# Antibody variants against a bacterial Knr4/Smi1-like domain-containing protein

The target, a Knr4/Smi1-like domain-containing protein: MKLILEESEQKLTIKEIIEFEKLFNCLLPDSFKDFYLLNNGGFLPEENYNRFILGGFNSIKYGKLPIERIYKDLIEDFNNLNQMIPFAYDYGGNCFLLSLKKENSNSIFLWLIDEKELVFVCQSFDLFISYLEDDIK

The starting antibody Fv, with heavy (HC) and light (LC) chains each numbered sequentially: VH: EVQLVQSGAEVKKPGASVKVSCKASGYTSTNYFIHWVRQAPGQGLEWIGYIYVRFGITTYARKFQGRVTMTADTSTSTVYMELSSLRSEDTAVYYCARPEKDTFDGFAYWGQGTLVTVSS VL: DVQVTQSPSSLSASVGDRVTITCRSSQSLVNLNGNNALSWYLHKPGKAPQLLIYEASNRASGVPDRFSGSGSGTDFTLTISSLQPEDFATYYCQQSLGDEETFGQGTKVEIK

Here is the predicted structure of the unmutated complex.
């Protein structure tokens, strides 16, 4: 079943996705781009349980706190998060990251803000989305 | 290995159009960009534009807007650049080029070039 | 619109000389990762251009280590540490940050 997000920001064009990719000099996985073309961020309704305790997805370009701003703030404090895209958050304020690093490209991590630790979550964005969709049904 | 093979030389009259092809091999994804660059005699390199093959999305240099059209045929892995309303100053070698896989910066792969001559 | 300008337009040098070519951008080329969207190419008559440097300082595969790139923001340099006979060519910088990915006007290096 498809995720239903609330309060998504303005829909992105393909050229706006290209602009975002150029900021990292990296083409993003197809599943990530397809998801953001349909849903530019937004949150899950509170009644939806999920294994990640996910609160929502961060937007690209639009909104008060888009991925671009969150990324800049994160790498100013934590250089080890360079080339990791903070696309979502849990209710504890931790960040879900898509890795663009060569050694673990496309893998999903969780940055535990208080512990200052990276935890491996799963191998790809489409797996991450499939786990969420399985839990919400 | 990535290879770009272009169509052969063309001779055209002013006012005509030319369509140059660029066939890509050595990869299976459509998630890439093909750029077109030309060099007229005695001139430097001039960027014409690109096509994002997967979506058919194009960006053209302002100088060529209205005269250039880029298209892709994903079934044959071929990109086309058509330049219309040709003038003598359009005489040049036209190249297709692309970055390394999954990047935007630096054209690592180039076609062999296609000479287009515009003369009466 | 982002423009790049090279200096000098041409130069003459002897085999073994250190050669420096500069490229200046009308605006900063730094992306969010701290990388610079600036490339350098070598071009010889009758051949396709050859990529030398990408991201301002990274040498492309197969490029000799006498070629190096440096700089950040708006000012960039290509250095050839010891000029060889095969380095006679025209060199171009290129920016890829803007919608139009423009080339510099070129620097012709003549070996004499």
């Amino acid at each position: 079943m498809k995720l239903i997000l609330e309060e998504s920001e303005q829909k992105l064009t393909i050229k706006e996705i290209i602009e975002f990719e150029k900021l990292f000099n990296c083409l993003l996985p197809d599943s990530f781009k397809d998801f953001y073309l349909l849903n530019n961020g937004g949150f899950l309704p509170e009644e939806n349980y999920n294994r990640f305790i996910l609160g929502g997805f961060n937007s690209i370009k639009y909104g008060k706190l888009p991925i671009e701003r969150i990324y800049k703030d994160l790498i100013e404090d934590f250089n080890n998060l360079n080339q990791m895209i903070p696309f979502a958050y849990d209710y504890g304020g931790n960040c879900f990251l898509l890795s663009l690093k060569k050694e673990n490209s496309n893998s999903i991590f969780l940055w535990l803000i208080d512990e200052k630790e990276l935890v491996f979550v799963c191998q790809s964005f489409d797996l991450f989305i499939s786990y969420l969709e399985d839990d919400i049904k | 290995e990535v290879q770009l093979v272009q169509s052969g030389a063309e001779v055209k009259k002013p006012g005509a159009s030319v369509k140059v092809s660029c066939k890509a091999s050595g990869y299976t994804s459509t998630n890439y960009f093909i750029h077109w660059v030309r060099q007229a005699p005695g001139q430097g390199l001039e960027w014409i534009g690109y096509i994002y093959v997967r979506f058919g999305i194009t960006t053209y240099a302002r100088k060529f807007q209205g005269r250039v059209t880029m298209t892709a045929d994903t079934s044959t892995s071929t990109v086309y650049m058509e330049l219309s309303s040709l003038r003598s100053e359009d005489t040049a070698v036209y190249y297709c080029a692309r970055p390394e896989k999954d990047t935007f910066d630096g054209f690592a792969y180039w076609g062999q070039g296609t000479l287009v001559t515009v003369s009466s | 619109d982002v423009q790049v300008t090279q200096s000098p337009s041409s130069l003459s040098a002897s085999v073994g000389d250190r050669v420096t070519i500069t490229c200046r951008s009308s605006q900063s080329l730094v992306n969010l990762n701290g990388n610079n969207a600036l490339s350098w190419y070598l071009h010889k008559p009758g051949k396709a251009p050859q990529l030398l440097i990408y991201e301002a300082s990274n040498r492309a595969s197969g490029v000799p280590d006498r070629f190096s790139g440096s700089g950040s923001g708006t000012d960039f340099t290509l250095t050839i540490s010891s000029l060889q006979p095969e380095d006679f060519a025209t060199y171009y910088c290129q920016q890829s940050l803007g919608d139009e990915e423009t080339f510099g006007q070129g620097t012709k290096v003549e070996i004499k």

Every structure and binding effect described here is a computer prediction, not a measurement.

## HC I57E

HC I57, in CDR-H2, rests against target I14 and K15. What happens when it becomes glutamate?

Prediction: The substitution is predicted to strengthen binding and enters the parent sequence, the best design so far, against which each variant is compared. Glutamate keeps both contacts and adds a salt bridge to target K15, which probably benefits from an acidic partner.

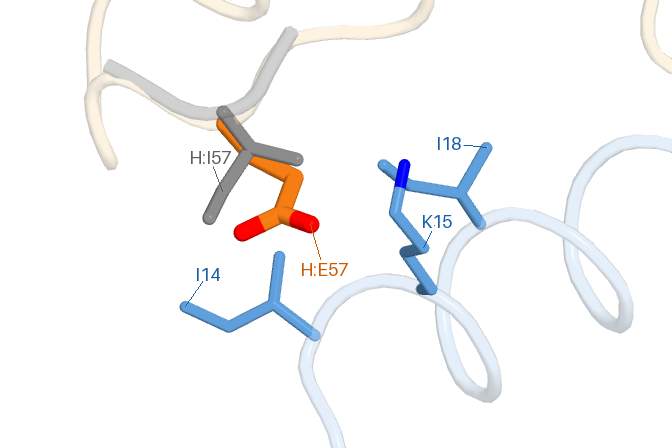
HC I57E beside target I14, K15 and I18, with the old side chain gray, the new one orange and target residues blue. In every panel, a dashed line is a polar contact in that particular model; the description keeps to bonds found in a majority of the models.

## LC N33S

In CDR-L1, LC N33 lies against target F24 and hydrogen-bonds to its backbone and to target Y71. How does the shorter serine compare?

Prediction: Binding is predicted to stay about the same, so the parent sequence stands. Serine trades those contacts for a bond from its backbone to target N82, suggesting that the asparagine's bonds are replaceable.

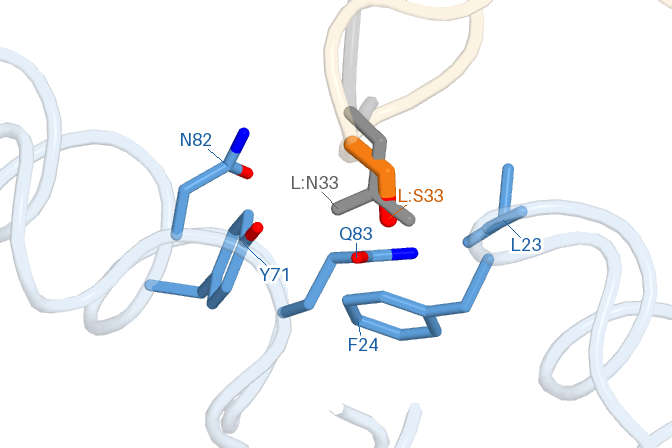
LC N33S with target L23, F24, Y71, N82 and Q83.

## HC N31H

HC N31, in CDR-H1, hydrogen-bonds to target K33. What does histidine do here?

Prediction: This variant is predicted to bind worse and is dropped. Histidine finds no lasting contact with the target, perhaps because its bulkier ring cannot reproduce the amide's bonding geometry.

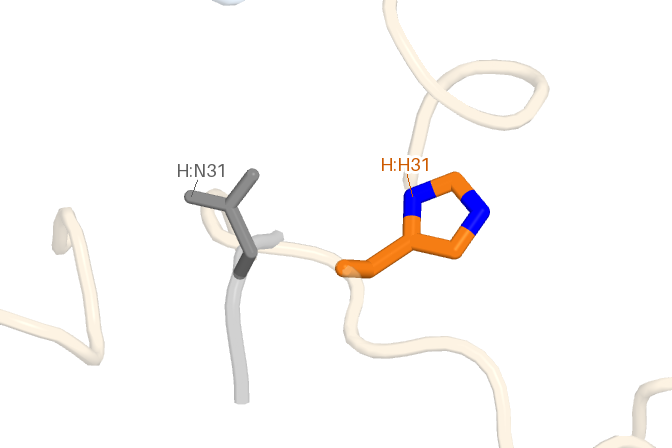
HC N31H, with the old binder overlaid on the new pose.

## HC F104L + LC N35Q

HC F104, in CDR-H3, sits against target E21, K22, N25, C26 and L27, and its backbone bonds to N25. LC N35, in CDR-L1, has no stable target contact. How do leucine and glutamine fare in their places?

Prediction: Together they are predicted to strengthen binding, and both are kept. Leucine preserves the backbone bond and most of the packing, glutamine grazes target F24, N25 and Q83, and LC N31 gains a bond to the backbone of target L23. An aromatic ring seems unnecessary at HC 104, though neither substitution can be credited alone.

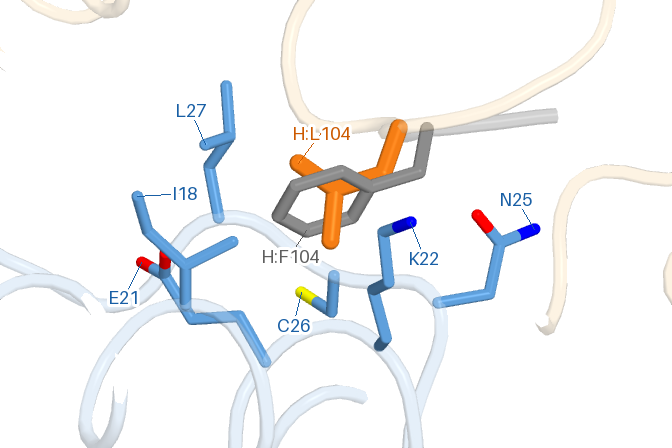
HC F104L among target I18, E21, K22, N25, C26 and L27.

## HC F33I + HC L104D

HC F33, in CDR-H1, covers target I18 and L27, while HC L104 meets target E21, N25, C26 and L27. What follows from changing them to isoleucine and aspartate?

Prediction: The pair is predicted to weaken binding and is set aside. Isoleucine reaches only target L27, and aspartate skims the surface without the backbone bond to N25. HC Y52 and HC F55 gain contacts, but HC D105 loses its bond to target N25 and LC N31 lets go of target L23. Poorer cover of a hydrophobic patch, with a charge placed beside it, is a plausible cause.

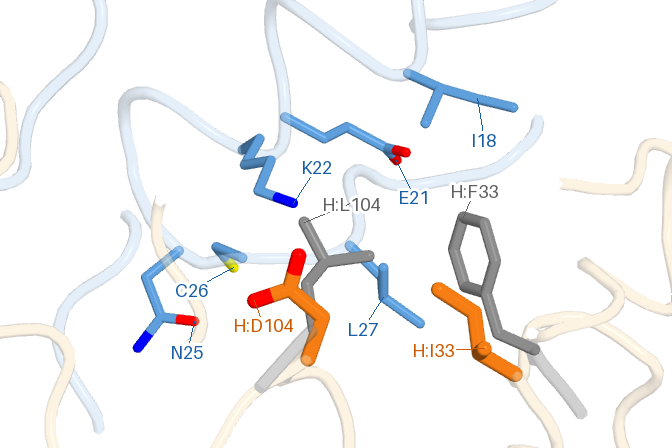
HC F33I + HC L104D near target I18, E21, K22, N25, C26 and L27.

## HC E57Q + HC T59R

In CDR-H2, HC E57 contacts target I14 and I18 and forms a salt bridge with target K15, to which HC T59 hydrogen-bonds. What is the effect of glutamine and arginine here?

Prediction: The variant is predicted to bind worse, leaving the parent sequence unchanged. Glutamine still touches target I14 and I18, but K15 loses both partners and faces a positive arginine. Light-chain bonds to target K22 and L23 also disappear. Leaving K15 without a countercharge may explain the decline.

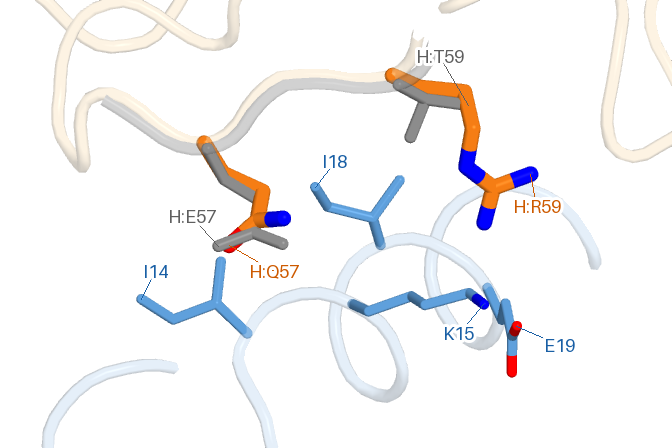
HC E57Q + HC T59R with target I14, K15, I18 and E19.

## HC F55Y + LC N33A + LC D99E

HC F55, in CDR-H2, leans on target I14 and L37. LC N33 bonds to target F24 and Y71, and LC D99, in CDR-L3, sits near the like-charged target E19. How does a variant with tyrosine, alanine and glutamate compare?

Prediction: It is predicted to bind better and becomes the parent sequence. Tyrosine retains the packing and adds a hydrogen bond to target D34. Alanine touches target F24 and makes a backbone-to-backbone bond with target L23. Glutamate brushes target K22 without the close approach to E19, and LC N31 gains a bond to the K22 backbone. New bonds and reduced repulsion could both help, but their shares cannot be separated.

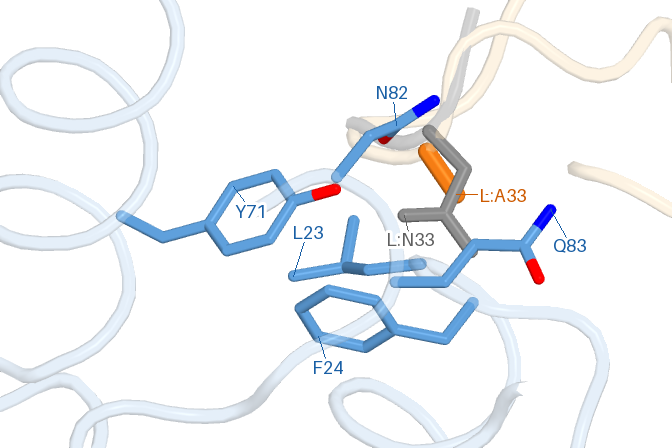
LC N33A with target L23, F24, Y71, N82 and Q83.

## HC D102G

HC D102, in CDR-H3, shares a backbone-to-backbone hydrogen bond with target L27. What if its side chain is removed?

Prediction: Little change in binding is predicted, and aspartate stays. Glycine makes the same bond, so the side chain apparently matters little.

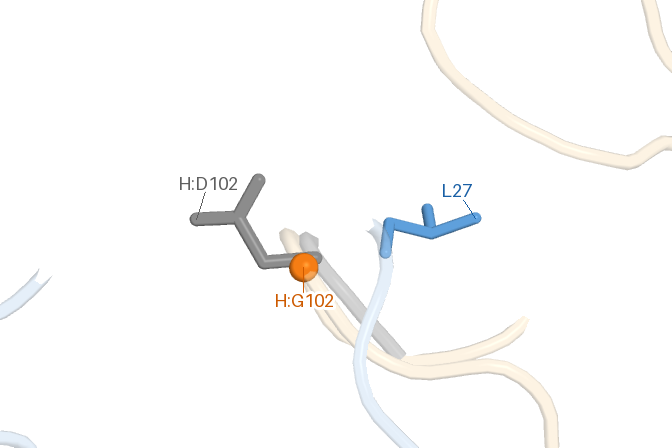
HC D102G next to target L27.

## HC N31D + HC Y32W

In CDR-H1, HC N31 bonds to target K33 and HC Y32 lightly contacts target L27. What do aspartate and tryptophan bring?

Prediction: These substitutions are predicted to weaken binding, and neither is kept. Aspartate forms a salt bridge with target K33 but also approaches the negative D30, while tryptophan makes no steady contact. HC T103 gains a bond to target N25, yet other contacts vanish, including the bond from HC D102 to target L27. Repulsion, the larger ring or both may be responsible.

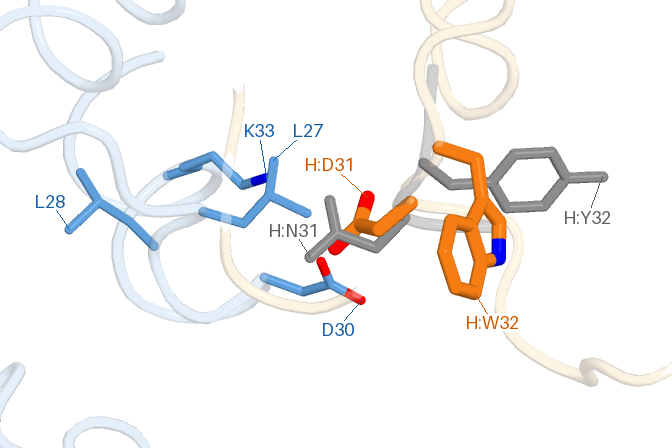
HC N31D + HC Y32W beside target L27, L28, D30 and K33.

## HC T59R

HC T59 hydrogen-bonds to target K15. How does arginine fare as the only substitution?

Prediction: The variant is predicted to bind about as well as the parent sequence, which is retained. Arginine brings positive charge near target K15, which loses its links to HC E57 and HC T58 but gains a salt bridge to LC E99. That partner, absent when HC E57Q + HC T59R was tested, may offset the loss.

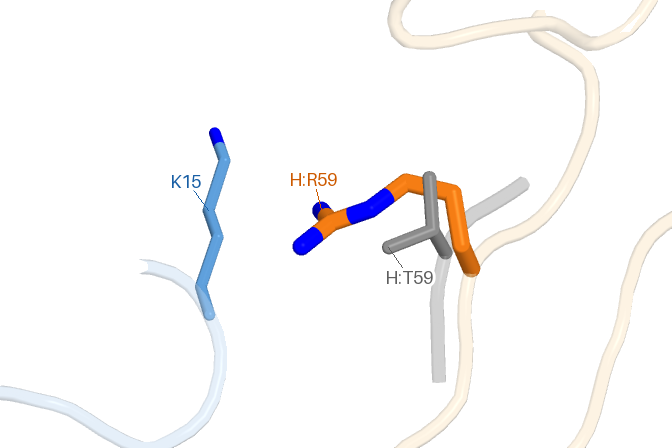
HC T59R beside target K15.

## LC G98K

The backbone of LC G98, in CDR-L3, bonds to target K22. What does a lysine do in its place?

Prediction: Predicted binding is essentially unchanged, and glycine stays. Lysine only grazes target K22, while LC E99 gains a salt bridge to target K15, possibly balancing the lost bond.

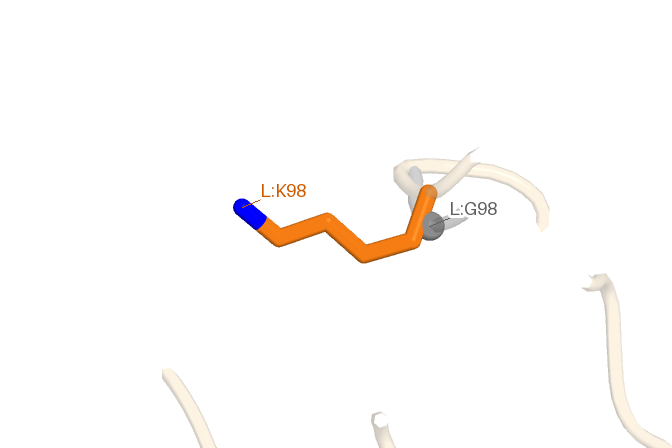
Close-up of LC G98K.

## LC S96T

LC S96, also in CDR-L3, bonds to target K22 through its backbone. Does threonine's extra methyl group matter?

Prediction: No appreciable effect on binding is predicted, so serine remains. The bond survives, probably because it needs only the backbone, although HC L104 stops packing against target N25.

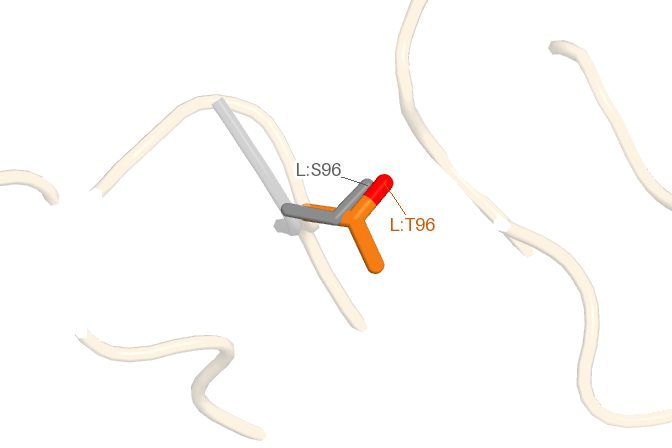
Close-up of LC S96T.

## LC A37L

LC A37, in CDR-L1, has no consistent contact with the target. What happens with the larger leucine?

Prediction: Leucine is predicted to strengthen binding and joins the parent sequence. It settles against target N25, while HC L104 gives up its packing on N25 and C26. The longer side chain likely fills space that alanine cannot reach.

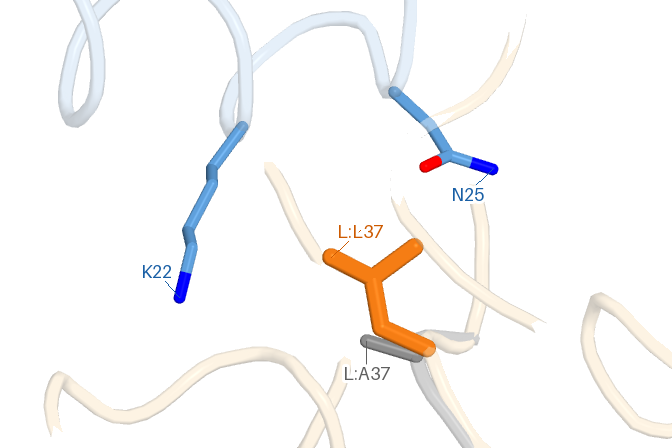
LC A37L with target K22 and N25.

## HC D102S

In the current parent sequence, HC D102 makes only glancing contact with target N25, C26 and L27. How does serine compare?

Prediction: This variant is predicted to bind much the same and is not adopted. Serine makes the same faint contacts, again suggesting that the acidic side chain contributes little.

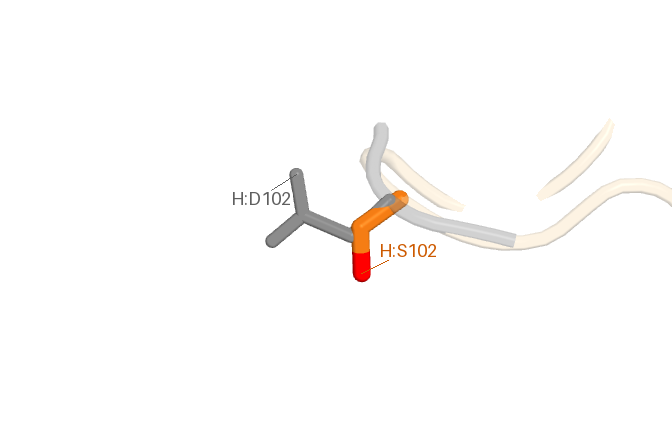
Close-up of HC D102S.

## The resulting design

The best design carries HC F55Y + HC I57E + HC F104L + LC N33A + LC N35Q + LC A37L + LC D99E. It is predicted to bind far better than the start, with a confidently modelled interface.

Its sequence: VH: EVQLVQSGAEVKKPGASVKVSCKASGYTSTNYFIHWVRQAPGQGLEWIGYIYVRYGETTYARKFQGRVTMTADTSTSTVYMELSSLRSEDTAVYYCARPEKDTLDGFAYWGQGTLVTVSS VL: DVQVTQSPSSLSASVGDRVTITCRSSQSLVNLAGQNLLSWYLHKPGKAPQLLIYEASNRASGVPDRFSGSGSGTDFTLTISSLQPEDFATYYCQQSLGEEETFGQGTKVEIK

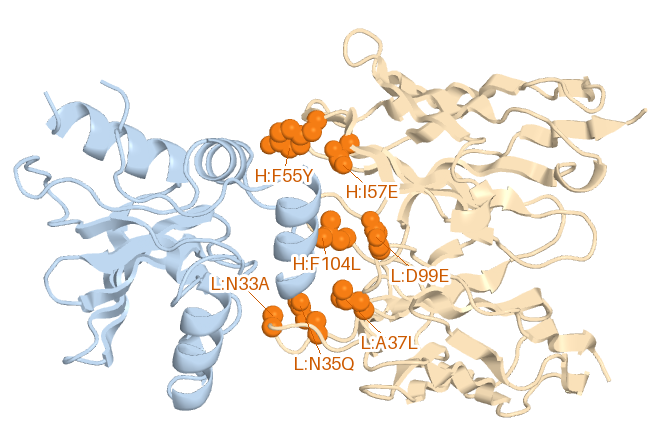
The final complex, with the target pale blue, the binder pale orange and side chains that differ from the start as orange spheres.

## What this target wants from a binder

The predictions favor hydrophobic cover for target I14, I18, L27 and L37, supplied by aromatic HC F33, HC Y50, HC Y52 and HC Y55 and by leucine at HC 104. Leucine at LC 37 extends the packing to target N25.

Around this patch they favor complementary polar groups: glutamate at HC 57 for target K15, and a neutral asparagine at HC 31 between target D30 and K33. HC R54 pairs with target D30 and D34, LC E101 pairs with target K22, and LC N31 and LC L32 hold target L23, although these binder positions were never varied. Small residues are tolerated at LC 33 and HC 102.

The predictions disfavor histidine at HC 31. On the evidence of paired substitutions, they also argue against leaving target K15 without an acidic partner, shrinking HC 33 while making HC 104 acidic, and combining an acid at HC 31 with tryptophan at HC 32.